# Reading a Nanobody Interface on a Helix-Turn-Helix Domain

How does a binder hold a surface that is greasy in one spot and charged in the next? That is the problem here. The target is an HTH cro/C1-type domain-containing protein from Bacteria, and the site offers oily side chains (L17, V19, A23, L27, A56, L57) interleaved with charged or polar ones (R13, S16, E26, S28, D55), plus stretches of exposed backbone. Oily patches want snug, greasy partners; charges and backbone want polar ones.

The structures here are computer models, and whether each change helps, hurts or does nothing is likewise computed, not measured at the bench.

Target sequence: MHLKKIIQLVKDRRESLQVTQEALAELSGVGLRTLKQFESGKGNPTLSTVQHIADALGMEVTLTIKDLRTDQ

The binder is a nanobody, numbered sequentially along the chain shown rather than by an antibody scheme.

Starting nanobody: QVQLQESGGGLVMTGGSLRLSCAVSGRTFSSLAVAWFRQAPGKEREFVSGMIGSGPYGYSADSVKDRFTISRDKTKNTVYLQMNSLKPEDTAVYYCAAVDLRSGRGPFSASGLDYWGQGTQVTVSS

The two are predicted to dock like this:
């Protein structure tokens, strides 16, 4: 569930910037096969891999503390 | 408010090298997508190499991929284009161009870039 949302955000950003998967591999230093597996949902990416992709797209990976007072 | 100033162009022999510089002012490089374009006489501007400012690497067009490398120096807020093994067909005016990363546009199309330098001439003689 969470990984699918991260994948969609990355894919949407890549497409918005008109960056091909081939170009993103070069921009991020992540292998093309690894990137294709990531975007298809078949990979098991490390956090480091996700951060490299995010940096190359002008994105940031962050954590937030849950608000336990509101079930959402 | 982004200003771009290119330097480093000139005349060079076939097989030679040049390094172009693009000084960026008004914004930190990290908030921009930046690219080099070139325009030869009688031709349209074409993409040469680009990078997204928060990322570590660049991407170059296939025609120059093995010979040209984009890079940056964060302390000088400057982008470079290292051009090796120059050929007469590389003769052109080279432009630095940029767009705000929050715009949703990237560095690969001239129409997507809002800020342009004045250009610097590179001439490769045989």
């Amino acid at each position: 569930m969470h990984l699918k949302k991260i994948i969609q955000l990355v894919k949407d950003r890549r497409e918005s910037l008109q960056v091909t998967q081939e170009a993103l591999a070069e921009l991020s230093g992540v292998g093309l096969r690894t990137l294709k597996q990531f975007e298809s949902g078949k990979g098991n990416p490390t956090l480091s891999t996700v951060q490299h992709i995010a940096d190359a797209l002008g994105m940031e990976v962050t954590l937030t503390i849950k608000d336990l007072r509101t079930d959402q | 408010q982004v200003q771009l100033q290119e330097s480093g162009g000139g005349l060079v022999m076939t097989g030679g090298s040049l390094r172009l510089s693009c000084a960026v002012s008004g914004r930190t490089f990290s908030s921009l997508a930046v690219a080099w374009f070139r325009q030869a006489p009688g031709k349209e501007r074409e993409f040469v190499s680009g990078m997204i400012g928060s990322g570590p690497y660049g991407y170059s067009a296939d025609s120059v991929k093995d010979r040209f490398t984009i890079s940056r120096d964060k302390t000088k807020n400057t982008v470079y284009l290292q051009m090796n093994s120059l050929k007469p067909e590389d003769t052109a005016v080279y432009y630095c161009a940029a767009v705000d990363l929050r715009s949703g546009r990237g560095p690969f199309s001239a129409s997507g870039l809002d800020y342009w330098g004045q250009g610097t001439q590179v001439t490769v003689s045989s």

In its modelled pose, the second binding loop (CDR2) lays I52, Y57 and Y59 on oily target surface, while S54 and G55 hydrogen-bond near the target's D55. Framework K65 forms a salt bridge with the target's E26. In the third loop (CDR3), L101 and G104 hydrogen-bond to R13 and S16 through their backbones, and F108 covers V19. Each trial changes the working design, and a variant replaces it only if predicted to bind better.

## G58->N + G104->V

Would we regret ordering G58->N + G104->V, as far as binding goes? Binder G58 only grazes the target's E26 and L27; G104 gives a backbone hydrogen bond to S16.

Probably: predicted binding gets much worse, and the working design stands. The model no longer places the variant reliably, so no new contacts can be read. Both replacements add bulk where glycine had none, which may be the trouble, but the pair can't be separated.

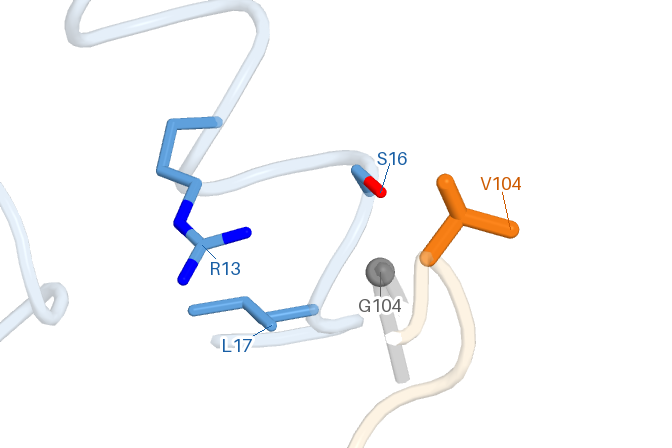
Close-up of G104->V laid onto the earlier design's pose, with the old side chain gray, the new one orange and target residues R13, S16 and L17 blue. In every panel, a dashed line is a polar contact in that particular model; only those that persist from model to model count as bonds in the text.

## G50->Y

Is the G50->Y variant better, worse or the same as the working design? G50 sits in CDR2 and makes only slight contact with the target's L27.

Worse, by prediction, so G50 stays. The modelled pose is too uncertain to show what Y50 touches. A large aromatic ring in place of a bare hydrogen is probably more than this spot can hold.

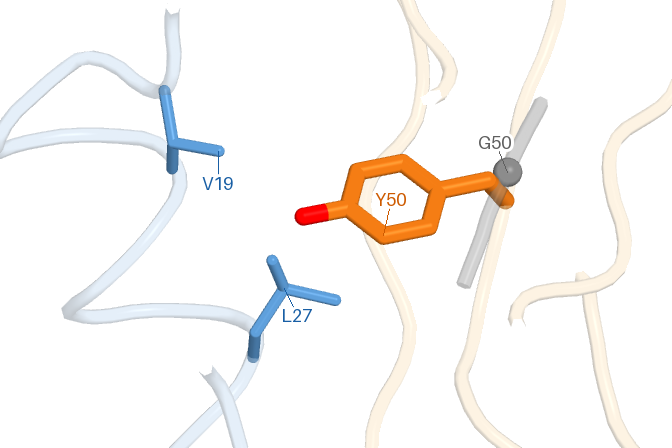
Close-up of G50->Y, with target residues V19 and L27.

## G55->E + S109->T

Does G55->E + S109->T leave the target bound more firmly? G55 shares a backbone-to-backbone hydrogen bond with the target's D55, and S109, in CDR3, lightly touches Q18.

No, less firmly, the prediction says, and neither replacement is kept. No dependable pose emerges. E55 brings a negative charge towards the negative D55, so repulsion is a fair suspicion, though S109->T came along and its share is unknown.

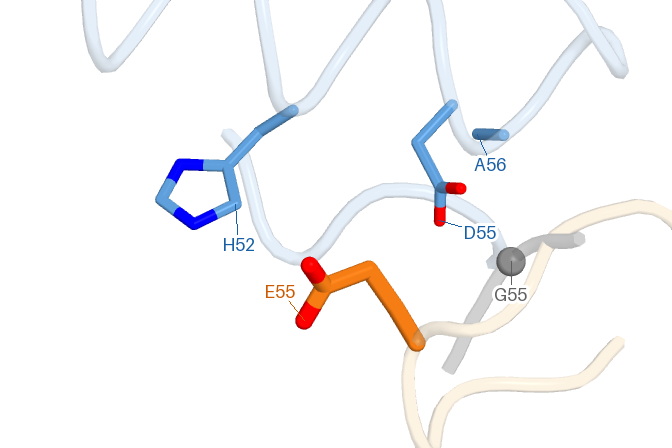
Close-up of G55->E, with target residues H52, D55 and A56.

## G58->A

Now G58 changes alone, by a single methyl group. Does the G58->A variant lose or gain affinity? The glycine's contact with the target's E26 and L27 is slight.

It loses affinity, and heavily, in the prediction; G58 remains. The variant's placement can't be trusted in detail. Since even the smallest side chain is costly, the likely reason is that there is little room here.

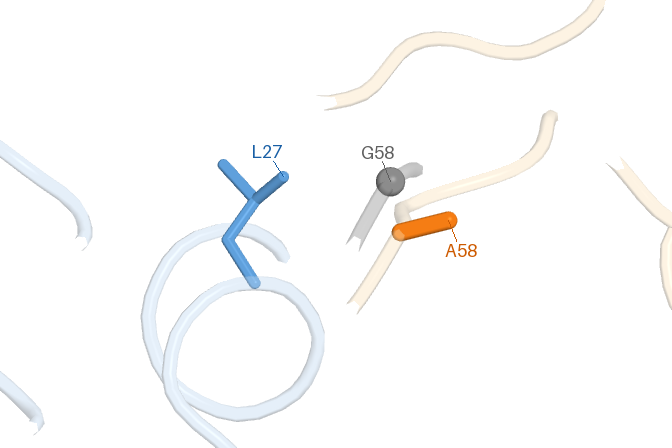
Close-up of G58->A, with target residue L27.

## I52->V + F108->A

Say whether I52->V + F108->A raises binding. I52 rests on the target's A56 and L57, and F108 covers V19.

It doesn't; predicted binding drops a long way, and both original residues stay. The model settles on no clear arrangement. Both replacements shrink a greasy side chain, so lost oily contact is a reasonable inference, but not which loss matters more.

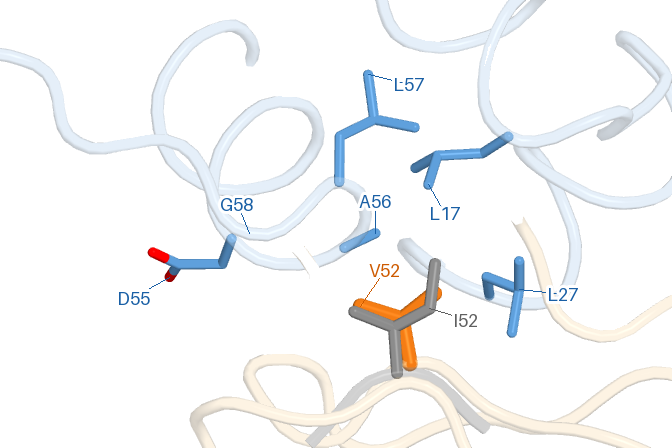
Close-up of I52->V, with target residues L17, L27, D55, A56, L57 and G58.

## G58->T + R105->K

Is G58->T + R105->K an order we'd regret? G58 brushes the target's E26 and L27; R105, in CDR3, brushes S16 and L17.

Very likely: binding is predicted to be far worse, and the working design is unchanged. Again the interface can't be read with confidence. R105->K keeps the positive charge, while G58->T adds bulk at a position where alanine alone already looked costly, so the threonine is the likelier culprit.

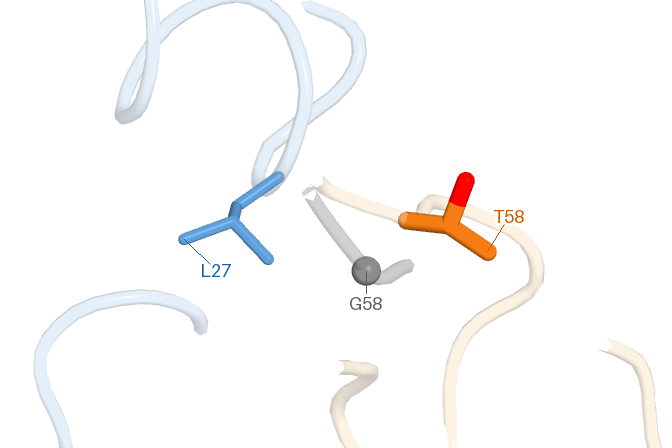
Close-up of G58->T, with target residue L27.

## G104->L + F108->W

Better, worse or the same: where does G104->L + F108->W fall? G104 offers S16 its backbone hydrogen bond, and F108 lies on V19.

Worse, according to the prediction, so both residues revert. No trustworthy contacts come out of the model. Leucine puts an oily side chain beside polar S16, which may fit poorly, but tryptophan arrived with it and could share the blame.

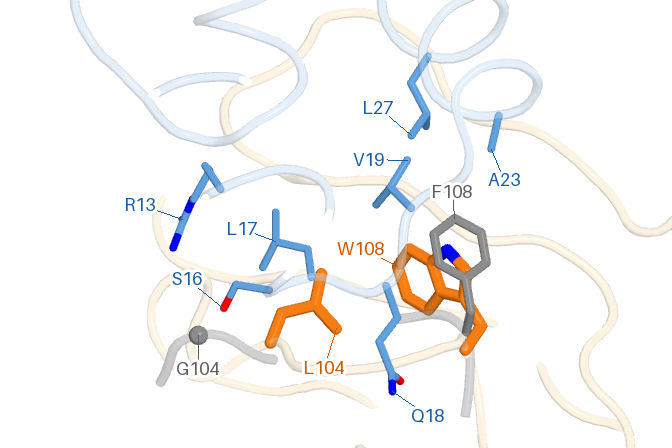
Close-up of G104->L + F108->W laid onto the earlier design's pose, with target residues R13, S16, L17, Q18, V19, A23 and L27.

## Y57->F

What does a hydroxyl buy? Y57 covers the target's L27, S28 and G29 from CDR2, and Y57->F removes only that group. Is the target held more firmly?

No, just about as firmly, by prediction, and the tyrosine is kept. F57 covers the same three residues, which suggests that the hydroxyl contributes little.

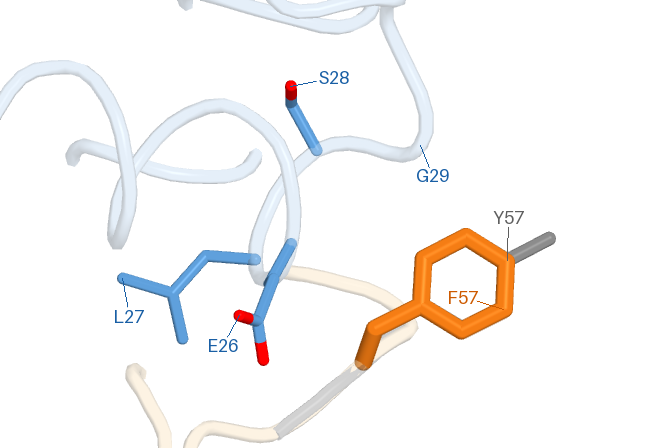
Close-up of Y57->F, with target residues E26, L27, S28 and G29.

## Y57->V

Suppose the ring goes too. Does Y57->V, replacing that same cover over L27, S28 and G29, gain or lose affinity?

It loses a great deal in the prediction, and Y57 stays. The pose is no longer dependable. Valine is greasy but much smaller than tyrosine or phenylalanine, so it probably covers too little.

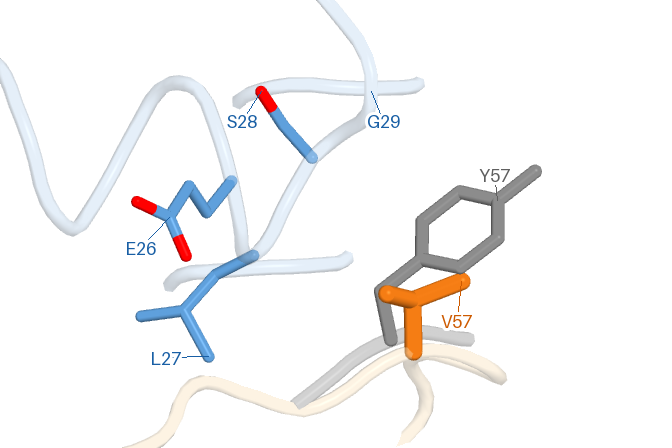
Close-up of Y57->V laid onto the earlier design's pose, with target residues E26, L27, S28 and G29.

## L101->I + G104->N

Say whether L101->I + G104->N raises binding. Both CDR3 residues use their backbones, L101 to reach the target's R13 and G104 to reach S16.

It does, plainly, by prediction, and both replacements enter the working design. I101 keeps the backbone bond to R13, while N104 hydrogen-bonds with both R13 and S16. Elsewhere, the bonds from S54 and G55 to the target's D55 and G58 disappear. Asparagine's polar side chain suits these polar neighbors, a likely source of the gain, though the two replacements weren't tested apart.

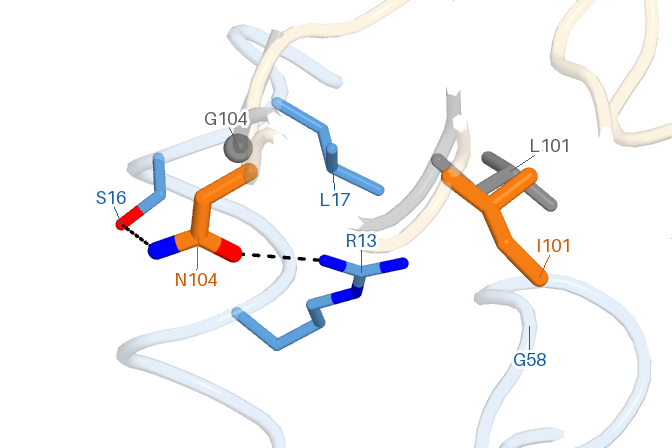
Close-up of L101->I + G104->N, with target residues R13, S16, L17 and G58.

## I52->W

Would I52->W be a regrettable order? I52 still sits on the target's A56 and L57, and tryptophan offers far more greasy surface.

It would, it seems: predicted binding is much worse, and isoleucine stays. The model can't place this variant convincingly. Tryptophan is probably too large for the space isoleucine fills.

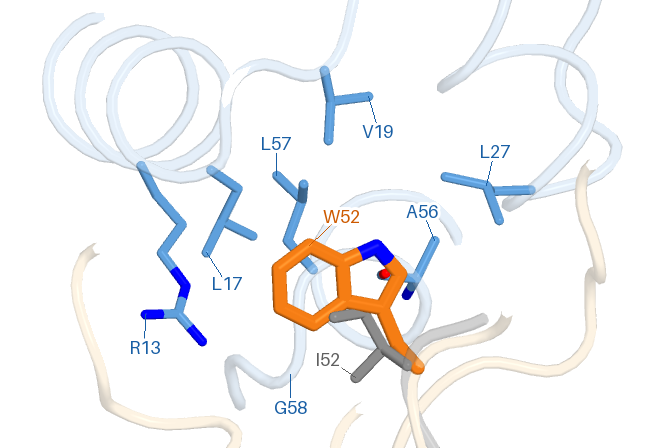
Close-up of I52->W laid onto the earlier design's pose, with target residues R13, L17, V19, L27, A56, L57 and G58.

## I52->P + Y59->H

Is I52->P + Y59->H better, worse or the same? I52 has its oily contacts with A56 and L57, and Y59 covers the target's A23, E26 and L27.

Much worse, in the prediction; the working design carries on without them. Nothing firm can be said about the new contacts. Both replacements give up greasy surface, a plausible cause, but their effects can't be divided.

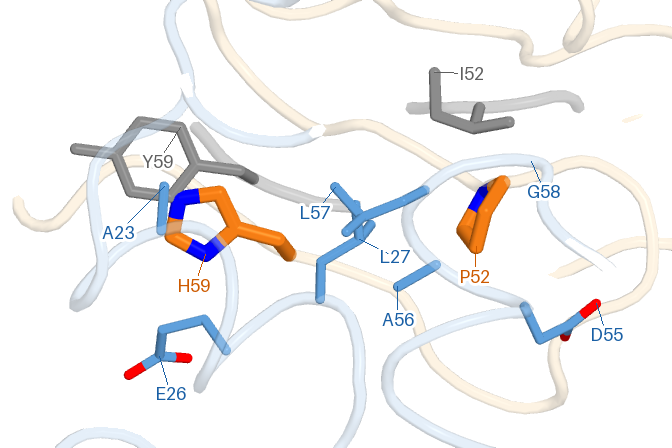
Close-up of I52->P + Y59->H, with target residues A23, E26, L27, D55, A56, L57 and G58.

## Y57->N

Back to Y57, over the target's L27, S28 and G29. Valine did badly there; does the small, polar Y57->N hold the target more firmly than the working design?

No, but about equally firmly, by prediction, so tyrosine is retained. N57 still covers L27, and its side chain hydrogen-bonds to L27's backbone. That polar bond, which valine's side chain can't make, may compensate for the lost ring.

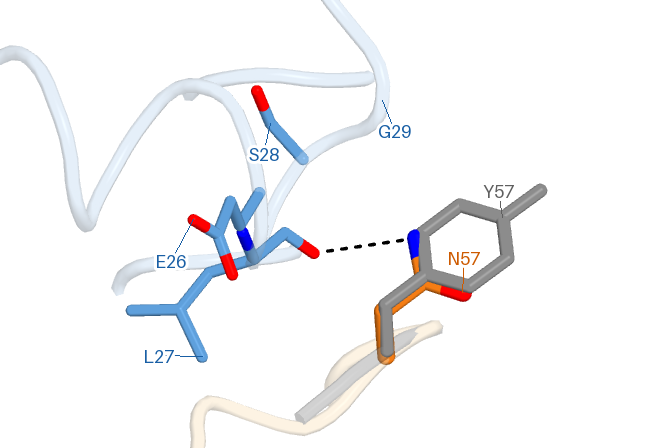
Close-up of Y57->N, with target residues E26, L27, S28 and G29.

## F108->W

Tryptophan returns at 108, this time alone. In the working design F108 covers the target's V19 and L27. Does F108->W gain or lose affinity?

Neither, to any clear degree, in the prediction, and F108 stays. W108 covers Q18, V19 and L27, and its side chain hydrogen-bonds to L17's backbone. S54 also regains a bond to D55's backbone, while I52 loses L57. Gains and losses may simply offset each other.

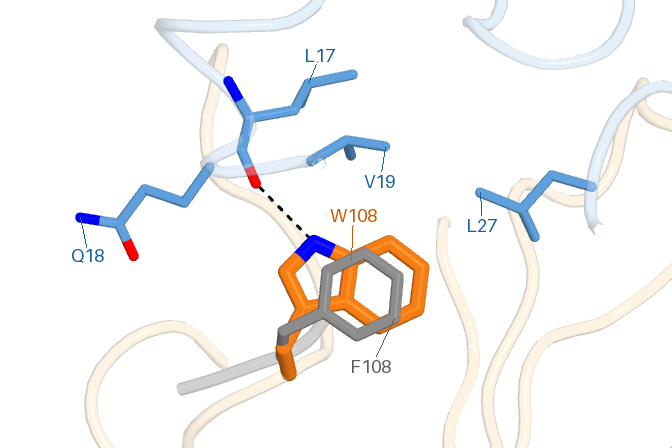
Close-up of F108->W, with target residues L17, Q18, V19 and L27.

## F108->D

Say whether F108->D raises binding, with the ring over V19 and L27 exchanged for a short, charged side chain.

It doesn't; it lowers predicted binding severely, and the change is dropped. The model offers no reliable pose. A negative charge is a poor partner for two oily side chains, which probably explains the fall.

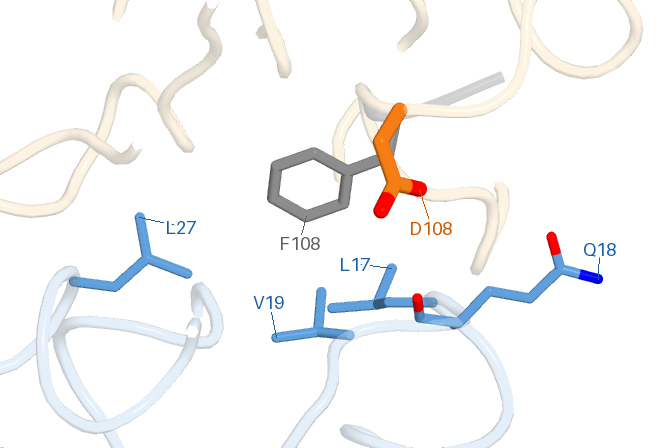
Close-up of F108->D, with target residues L17, Q18, V19 and L27.

## R105->P + F108->I

If charge is wrong at 108, is grease enough? Would we regret R105->P + F108->I? R105 lightly touches the target's L17, and F108 covers V19 and L27.

Most likely, since binding is predicted to be far worse; both originals stay. The contacts can't be resolved. Isoleucine is oily but lacks the flat ring, which may matter, yet R105->P also removes a positive charge, so the cause stays open.

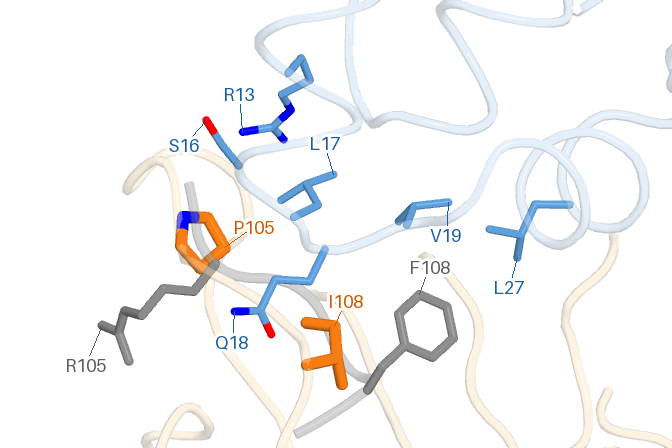
Close-up of R105->P + F108->I laid onto the earlier design's pose, with target residues R13, S16, L17, Q18, V19 and L27.

## P107->I

P107 has no steady contact with the target. Can P107->I, then, be better, worse or the same?

Better, by a plain margin in the prediction, and I107 joins the working design. I107 touches nothing steadily either. The differences lie in CDR2: I52 now rests on L17 and L57 rather than A56 and L57, while G53 and S54 form backbone-to-backbone bonds with A56 and D55. Direct contact doesn't explain the gain; an indirect effect through loop shape is only a guess.

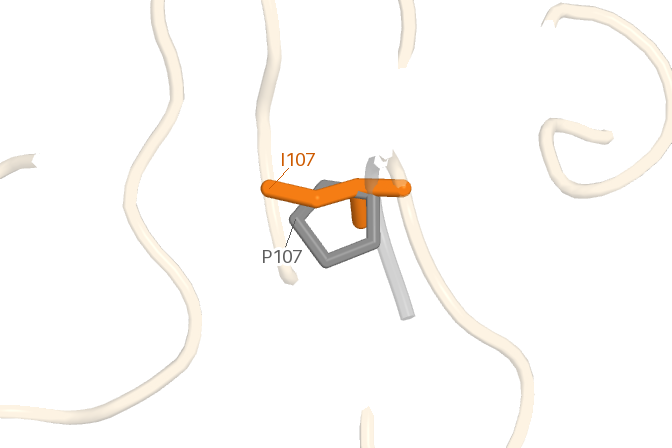
Close-up of P107->I, where no target residue is close enough to be drawn.

## Y57->P + R105->T

Does Y57->P + R105->T hold the target more firmly? Y57 covers L27, S28 and G29, while R105 just reaches L17.

No, far less firmly, by prediction, and neither is adopted. The variant has no pose worth interpreting. Proline has neither tyrosine's ring nor asparagine's polar side chain, a likely handicap, though the loss of R105's charge may add to it.

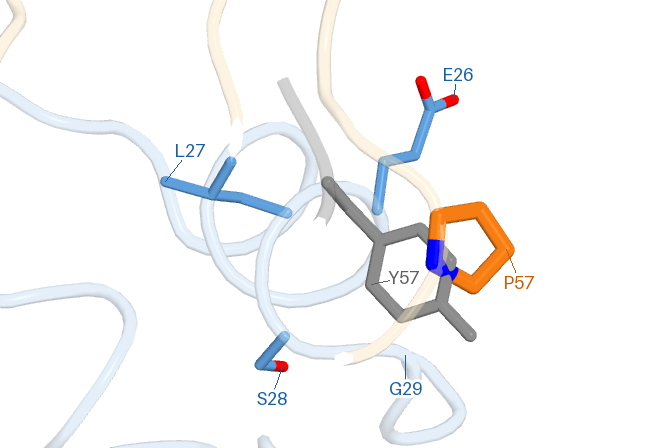
Close-up of Y57->P, with target residues E26, L27, S28 and G29.

## The design that stands

The overall best is the starting nanobody with L101->I, G104->N and P107->I. It is predicted to bind far better than the start, with moderate confidence in its modelled interface.

Final nanobody: QVQLQESGGGLVMTGGSLRLSCAVSGRTFSSLAVAWFRQAPGKEREFVSGMIGSGPYGYSADSVKDRFTISRDKTKNTVYLQMNSLKPEDTAVYYCAAVDIRSNRGIFSASGLDYWGQGTQVTVSS

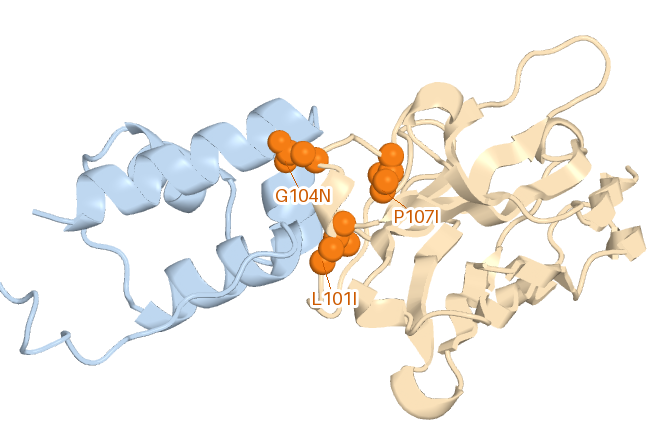
The whole final complex, with the target pale blue, the binder pale orange and the side chains that differ from the start shown as orange spheres.

## What this target wants from a binder

The predictions favor a mid-sized greasy side chain at 52, against the target's L17 and L57. Tryptophan alone fares badly there; valine and proline also fail, but only in company. At 108 they favor an aromatic ring over V19: phenylalanine and tryptophan come out level in the working design, and aspartate is strongly disfavored. Alanine and isoleucine appear only in losing pairs.

Position 57 must cover L27, and it tolerates either an aromatic ring or asparagine's polar side chain. Valine, with neither, does not suffice. Near R13 and S16, asparagine at 104 looks well suited, while valine and leucine sit in losing pairs; its credit is shared with isoleucine at 101, whose backbone bonds to R13.

Keep glycine at 58, where even alanine is costly, and at 50, where tyrosine is. Be wary of negative charge at 55, near the target's D55, though that evidence comes from a pair. Y59, over A23, E26 and L27, and K65, paired with E26, look worth keeping on their contacts, but Y59 was changed only alongside I52 and K65 never was. R105 is unresolved, since it always changed with a partner. And P107->I is a reminder that a residue touching nothing can still shift the prediction.